The target is the DUF4332 domain-containing protein from Synechococcus sp. RSCCF101.

Target sequence: MPRLPPTYRHEQEVLEAAGIRSWSRLAALADRDLDRLSAAGLATAARLRRLRGQARMMAETGLPHEVAALLLHAGIPDAASLAAARPQDLVTQVGRLRRRLFRGAGGTPDLQQARSWIAAAHSGRIRSQSRPPN

Starting binder sequence: MRRRRHRTPRGRRRLVRRLIRLAEKYVGREAAEYARELLENPAYDDAIVAEAVLQAIILAYGGVSDEIEEALEMFDDMFN

The predicted pose of the binder on its target:
Amino acid sequence: MPRLPPTYRHEQEVLEAAGIRSWSRLAALADRDLDRLSAAGLATAARLRRLRGQARMMAETGLPHEVAALLLHAGIPDAASLAAARPQDLVTQVGRLRRRLFRGAGGTPDLQQARSWIAAAHSGRIRSQSRPPN
Amino acid sequence: MRRRRHRTPRGRRRLVRRLIRLAEKYVGREAAEYARELLENPAYDDAIVAEAVLQAIILAYGGVSDEIEEALEMFDDMFN
């Protein structure tokens, strides 16, 4: 698992100590697992749930963590919300976030990329297997 | 005993507004104005706004100062 932002510094320490070193492992944790990981007070259950939400977005869409975190901060917390988004609105929302809050850091998606993100949320890889031609 | 109100919705909103003032200092006026717009948008809860603002502050500063560390601890206390 790559280095998390400093906002998650304690969560990263606790997850690593528990042997949770991949996004797929984090995505699979139940609420009781997060409660157990936060019991000593170093990591918080709320932040662990937010990280798990990002991991679940990644698992459902195949998008990288940087995109999942960006979408969360743009008001799109899960794959269902991403699937319901309009491409133009997504470009506008992410563009405003990057330009105004992050002073332009990182890229802004173009319309084609926004459509690709939305398609990933529809689980298009699974639905594209609709018919064998035999 | 009456000092444990910081986890109320009113206390959470006040913390986010304090973080937004900190963003004006570290990031700039436009960032603070945008964060206020997000805070009034029903699509955003206060925890999401607070997290985004904190990450923008850390990015602009290039690390975690003592003041930023205090803000992170306040965020933990309020939204845990």

All structures and binding effects here are computed by a model rather than measured.

Step 1. Which way does E51K/A56K shift the starting binder's affinity?

Prediction: Sharply downward. In the parent, both residues lie in helix 3: E51 hydrogen-bonds to target Y8 and pairs with target R50, while A56 rests against target L101 and F102. The variant has no reliable pose. Lysines plausibly suit neither an arginine neighbour nor a hydrophobic patch, though their effects are not separated here.

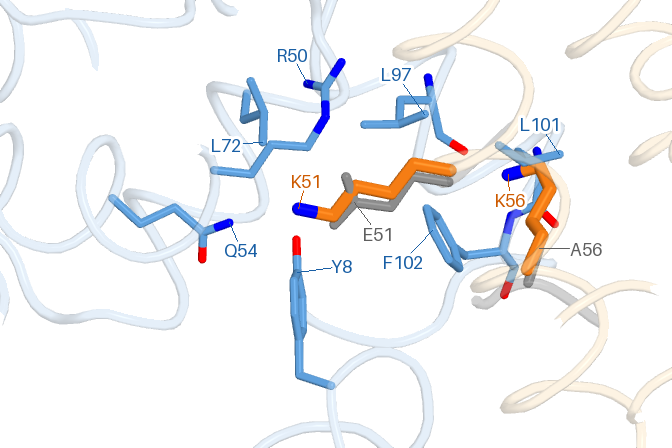
E51K/A56K overlaid on the parent's pose near target Y8, R50, L101 and F102, with old side chains gray, new ones orange and target residues blue. These views use one predicted model apiece and draw its polar contacts as dashes; the text follows the consensus of the predictions, so the two can differ.

Step 2. How does V64W compare with the parent?

Prediction: It probably underperforms. The binder's loop residue V64 only grazes target P6, whereas tryptophan lies against both P6 and R9. Contacts shift elsewhere, including binder F75 leaving target R47, so the bulky ring may disturb the surrounding fit.

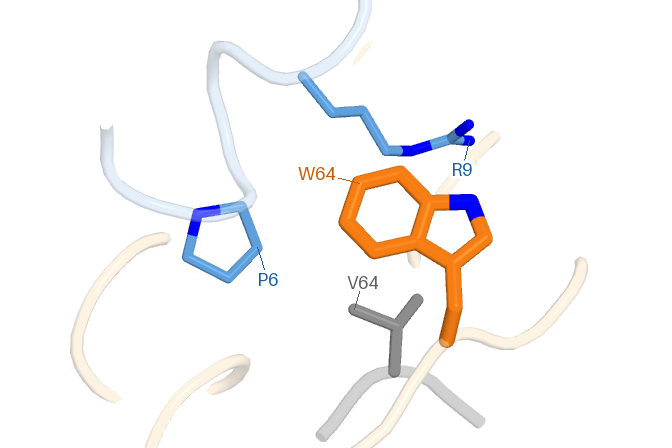
V64W with target P6 and R9.

Step 3. If we make A31T, do we lose affinity?

Prediction: Yes, it falls steeply. A31, in binder helix 2, touches target L101 and forms a backbone-to-backbone hydrogen bond with target R100. Threonine still touches L101 and bonds to the R100 backbone, so the contacts hardly explain the drop. This close approach may need a very small side chain.

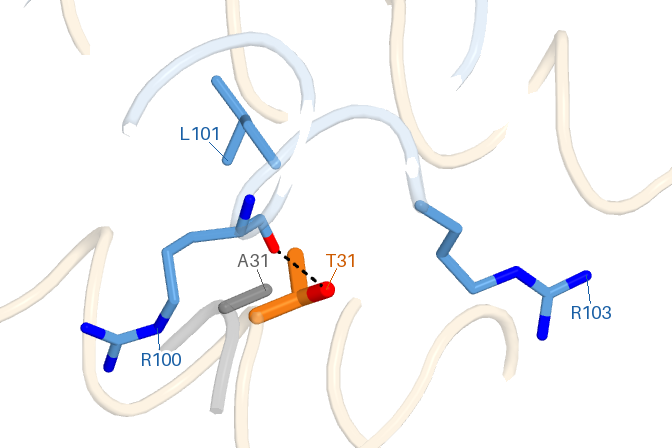
A31T with target R100, L101 and R103.

Step 4. In which direction does Y44P/A47K move affinity?

Prediction: Far downward. The parent's Y44, in the loop before helix 3, hydrogen-bonds to the backbone of target A74 and G75, and its A47 sits at the edge of target R50. The model cannot place the variant with confidence. Proline may distort the loop, or lysine may repel R50.

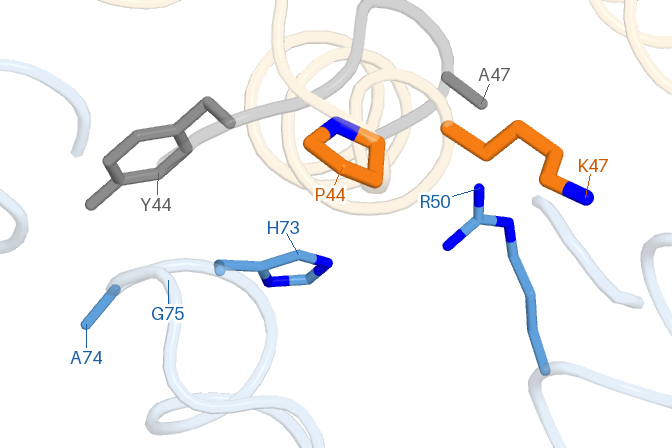
Y44P/A47K overlaid on the parent's pose near target R50, H73, A74 and G75.

Step 5. How does A47T/I48P fare against the parent?

Prediction: It probably does worse. Both helix 3 positions make only glancing contact before and after, 47 with target R50 and 48 with target L72 and H73. Binder Y44 loses its backbone hydrogen bonds to the target. Proline could unsettle the start of the helix, but threonine's part is unknown.

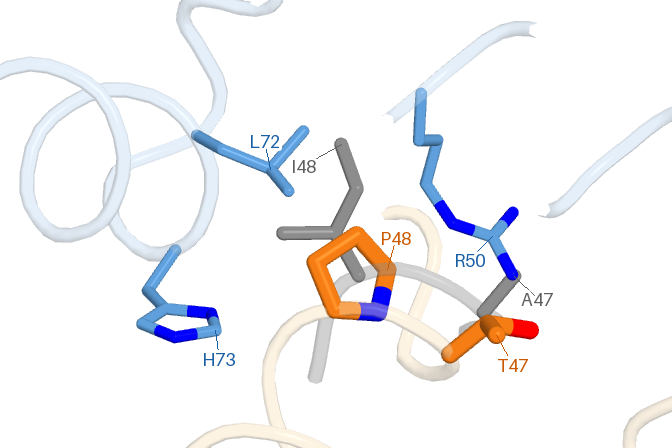
A47T/I48P with target R50, L72 and H73.

Step 6. Does A31D/E37Q cost affinity?

Prediction: Yes, a great deal. No dependable pose remains. Aspartate brings bulk and charge to where binder A31 meets target L101, and glutamine removes the charge behind binder E37's salt bridge to target R100. Either could hurt, and step 3 already suggests that position 31 is sensitive.

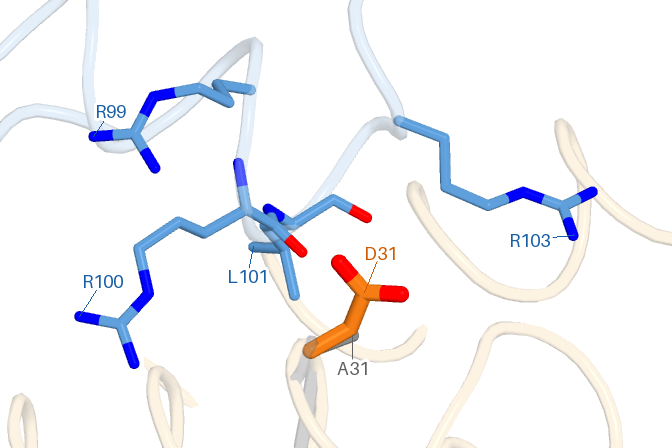
A31D overlaid on the parent's pose near target R100 and L101.

Step 7. Which way does D76H shift affinity?

Prediction: Upward. D76, in binder helix 4, forms a salt bridge with target R47. Histidine instead hydrogen-bonds to the backbone of target P6 and nestles against T7, R9 and H10, while binder E51 takes up R47. A polar ring seems to suit this segment, offering both surface and hydrogen bonding. This variant becomes the parent.

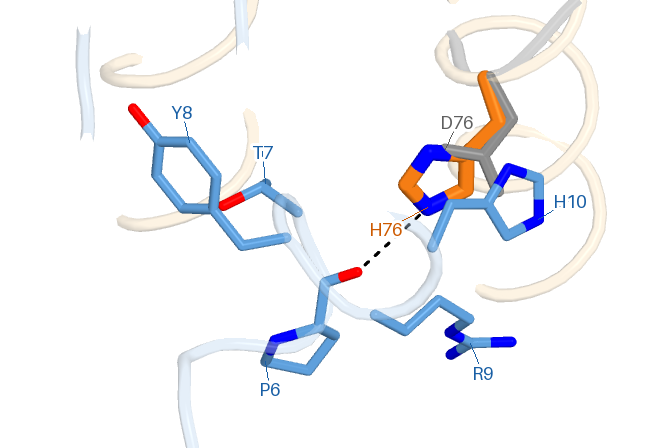
D76H with target P6 through H10, the old binder overlaid on the new pose.

Step 8. How does Y34D/E69D compare with the parent?

Prediction: It probably falls far short. Y34, in binder helix 2, lies across target R96, L97, R100 and L101, and E69, in helix 4, pairs with target R9. The variant's placement is uncertain. One change removes a broad aromatic surface, and the other shortens an acid's reach.

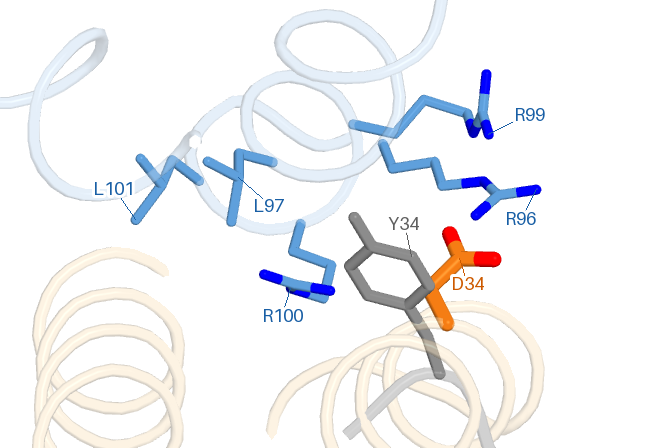
Y34D with target R96, L97, R100 and L101.

Step 9. If we make E51K alone, do we lose affinity?

Prediction: Yes, heavily. In this parent, E51 hydrogen-bonds to target Y8 and H73 and pairs with target R47. Lysine leaves no credible pose, probably because it cannot accept hydrogen bonds and repels the nearby arginines. This change could account for step 1, leaving A56K's own effect unknown.

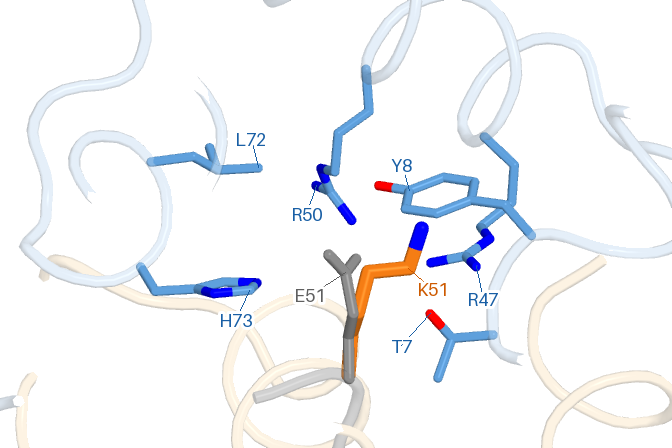
E51K overlaid on the parent's pose near target Y8, R47, R50 and H73.

Step 10. In which direction does Y34D alone move affinity?

Prediction: Steeply downward. The model again finds no trustworthy pose. Although aspartate might seem a match for target R96 and R100, it cannot cover their aliphatic stems or L97 and L101 as tyrosine does. Shape apparently matters more than charge here, and step 8 says little about E69D.

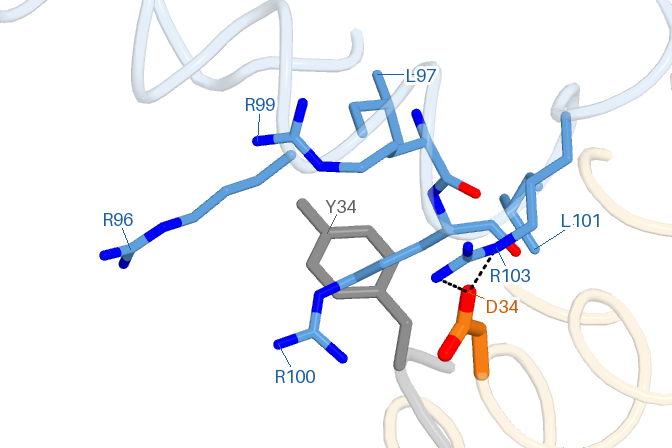
Y34D with target R96, L97, R100, L101 and R103.

Step 11. How does A52V/L59K fare against the parent?

Prediction: It probably outperforms it. In binder helix 3, A52 touches target H73, while valine also reaches target L101 and F102. Lysine keeps leucine's contact with F102, presumably through its carbon chain. Fuller hydrophobic packing is a plausible cause, but neither change is tested alone. Both carry forward into the new parent.

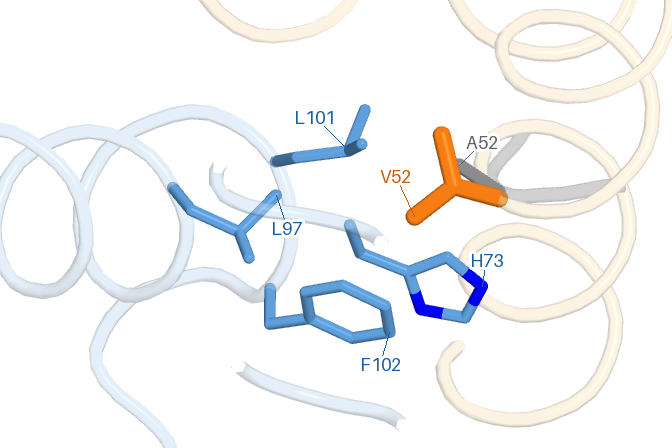
A52V with target H73, L97, L101 and F102.

Step 12. Does A60K cost affinity?

Prediction: Yes, it falls. At this helix 3 position, alanine and lysine alike only brush target R103. However, binder E30 loses its salt bridge to target R100, and binder A31 its backbone bond to the same residue. Added positive charge near these arginines may nudge helix 2 out of place.

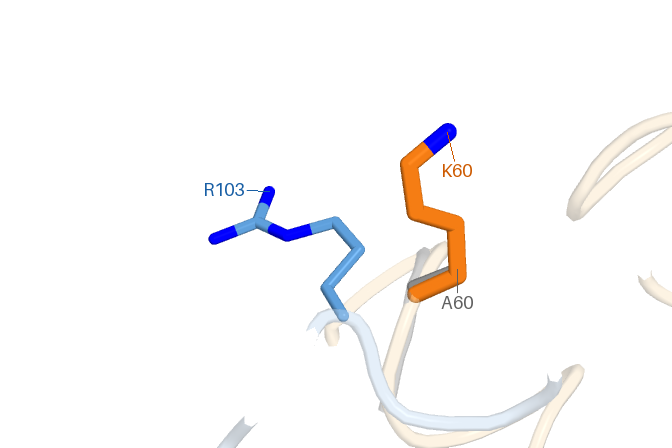
A60K with target R103.

Step 13. Which way does E51Y/L54Q shift affinity?

Prediction: Far downward. The variant has no well-defined pose. Tyrosine removes the charge with which binder E51 holds target R47, and glutamine puts a polar group where binder L54 rests on target T7. The result fits a need for an acid at 51, though L54Q may contribute.

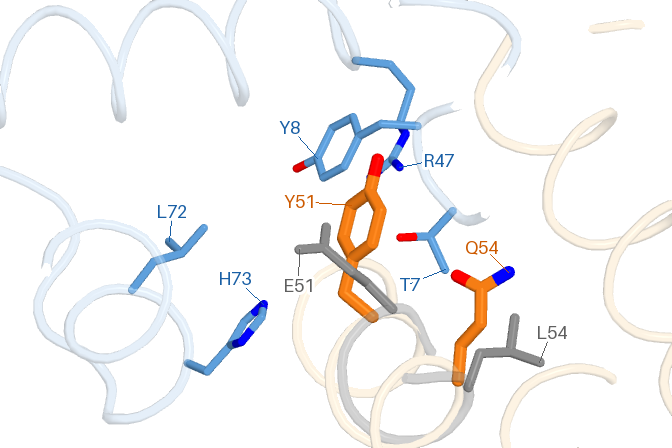
E51Y/L54Q overlaid on the parent's pose near target T7, Y8, R47 and H73.

Step 14. How does Y44D/A56G compare with the parent?

Prediction: It probably matches it. Aspartate gives up tyrosine's hydrogen bonds to the backbone of target H73, A74 and G75 and finds no lasting partner. Glycine largely withdraws from target L101 and F102. Binder E51 gains a salt bridge to target R50, while helix 2 loses contacts. The effects may be small or may cancel, and the parent stays.

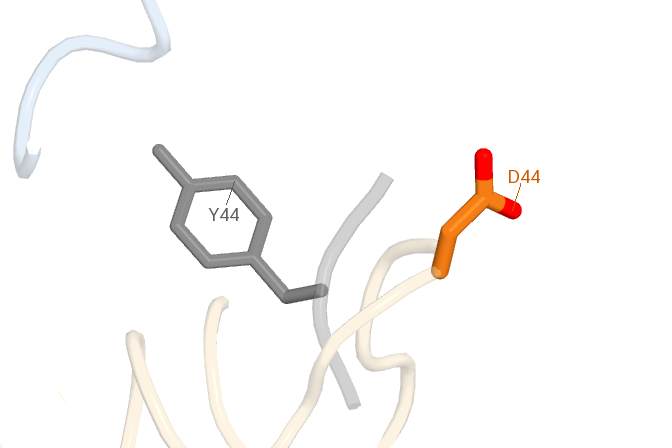
Y44D, with the old binder overlaid on the new pose and no target residue close enough to draw.

Step 15. If we make Y44E, do we lose affinity?

Prediction: No, we gain it. Glutamate also abandons tyrosine's contacts and forms no steady ones, so direct contacts do not explain the gain. Elsewhere, binder E51 switches from target R47 to R50, and binder V53 reaches target L101. Negative charge may favor this arginine-rich surface at a distance, a benefit A56G could have masked in step 14. This variant becomes the parent.

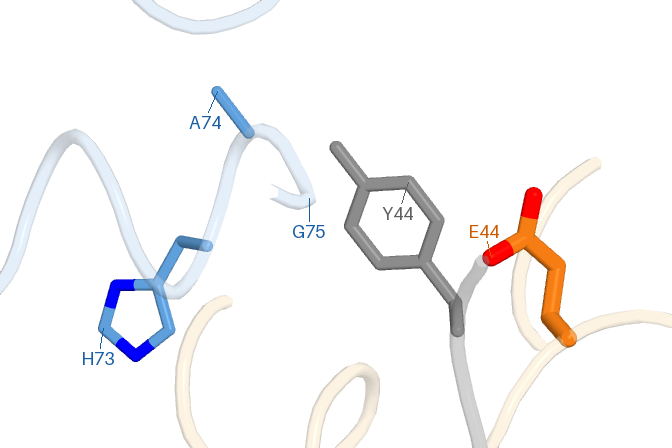
Y44E with target H73, A74 and G75.

Step 16. In which direction does E30D move affinity?

Prediction: Neither; it is likely unchanged. In binder helix 2, the shorter acid no longer lies along target R100 but keeps the salt bridge, which seems sufficient. The parent retains E30.

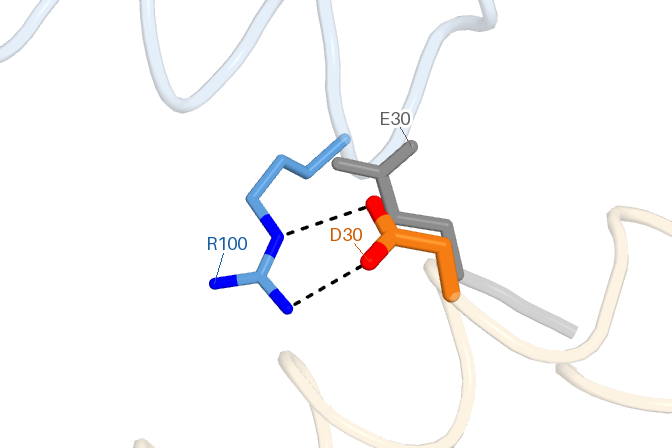
E30D with target R100.

Step 17. How does K59R fare against the parent?

Prediction: Probably about equally. Both long, basic side chains lean on target F102 and appear interchangeable there. Binder V27 gains a backbone bond to target R103, while binder N80 lets go of target A46 and R50. The parent keeps K59.

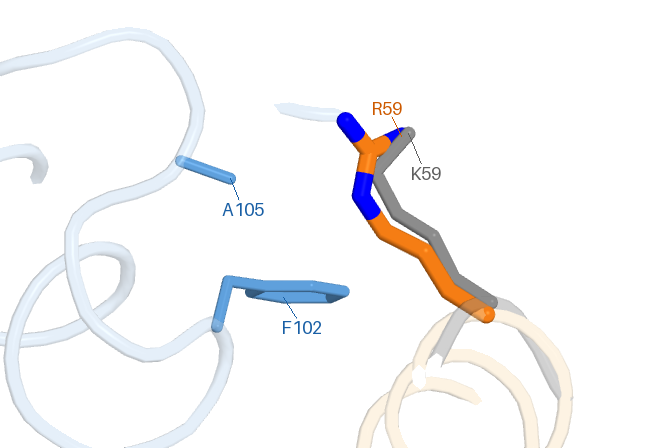
K59R with target F102 and A105.

Step 18. Does I58V cost affinity?

Prediction: Yes, it drops. Valine in binder helix 3 still touches target P6, but with one carbon fewer it may cover the ring less well. The shifts at binder V27 and N80 match those in step 17, so they are unlikely to be the cause. I58 stays.

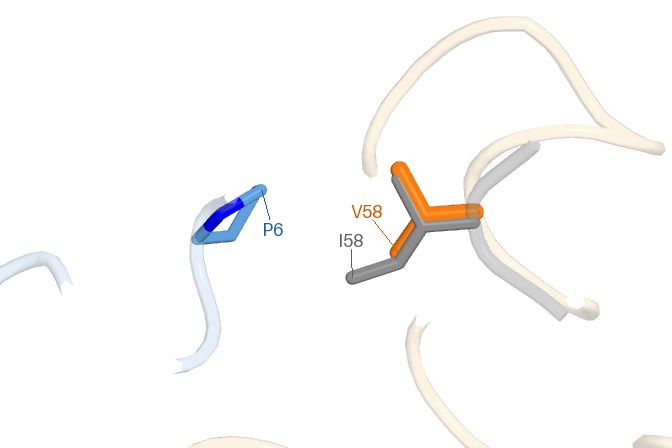
I58V with target P6.

The best design comes from step 15 and carries Y44E/A52V/L59K/D76H. It has a confidently modelled interface and is predicted to bind far better than the starting binder.

Final binder sequence: MRRRRHRTPRGRRRLVRRLIRLAEKYVGREAAEYARELLENPAEDDAIVAEVVLQAIIKAYGGVSDEIEEALEMFHDMFN

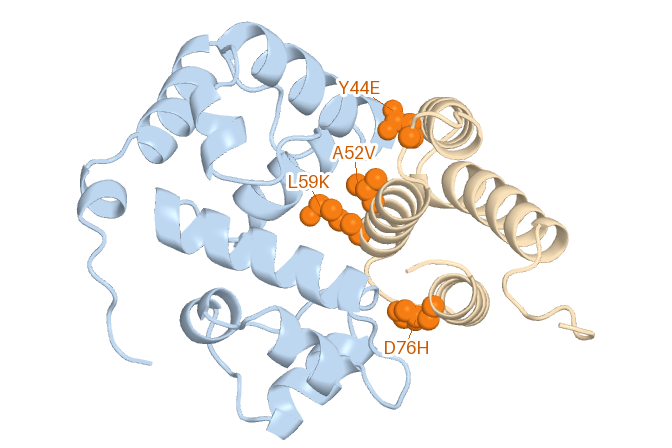
The final complex, with the target pale blue, the binder pale orange and side chains that differ from the start as orange spheres.

The predictions favor a binder that covers the target's hydrophobic patches and meets its arginines with acids. Around target L97, R100, L101 and F102, they favor an aromatic residue at binder 34 and a small alanine at 31, with V52, V53 and A56 completing the packing. Either acid serves at 30, and either lysine or arginine at 59. Binder E51 appears central, linking target Y8, H73 and R50.

Along target P5 to H10, the preferred design uses isoleucine at binder 58 and histidine at 76, supported by L54, Q55, L72 and E69. Glutamate is favored at 44 even without a steady contact.

The predictions argue against lysine at binder 51 or 60, aspartate at 34, a larger residue at 31, a smaller one at 58 and tryptophan at 64. Prolines near the start of helix 3 are also suspect, although they appear only in paired changes.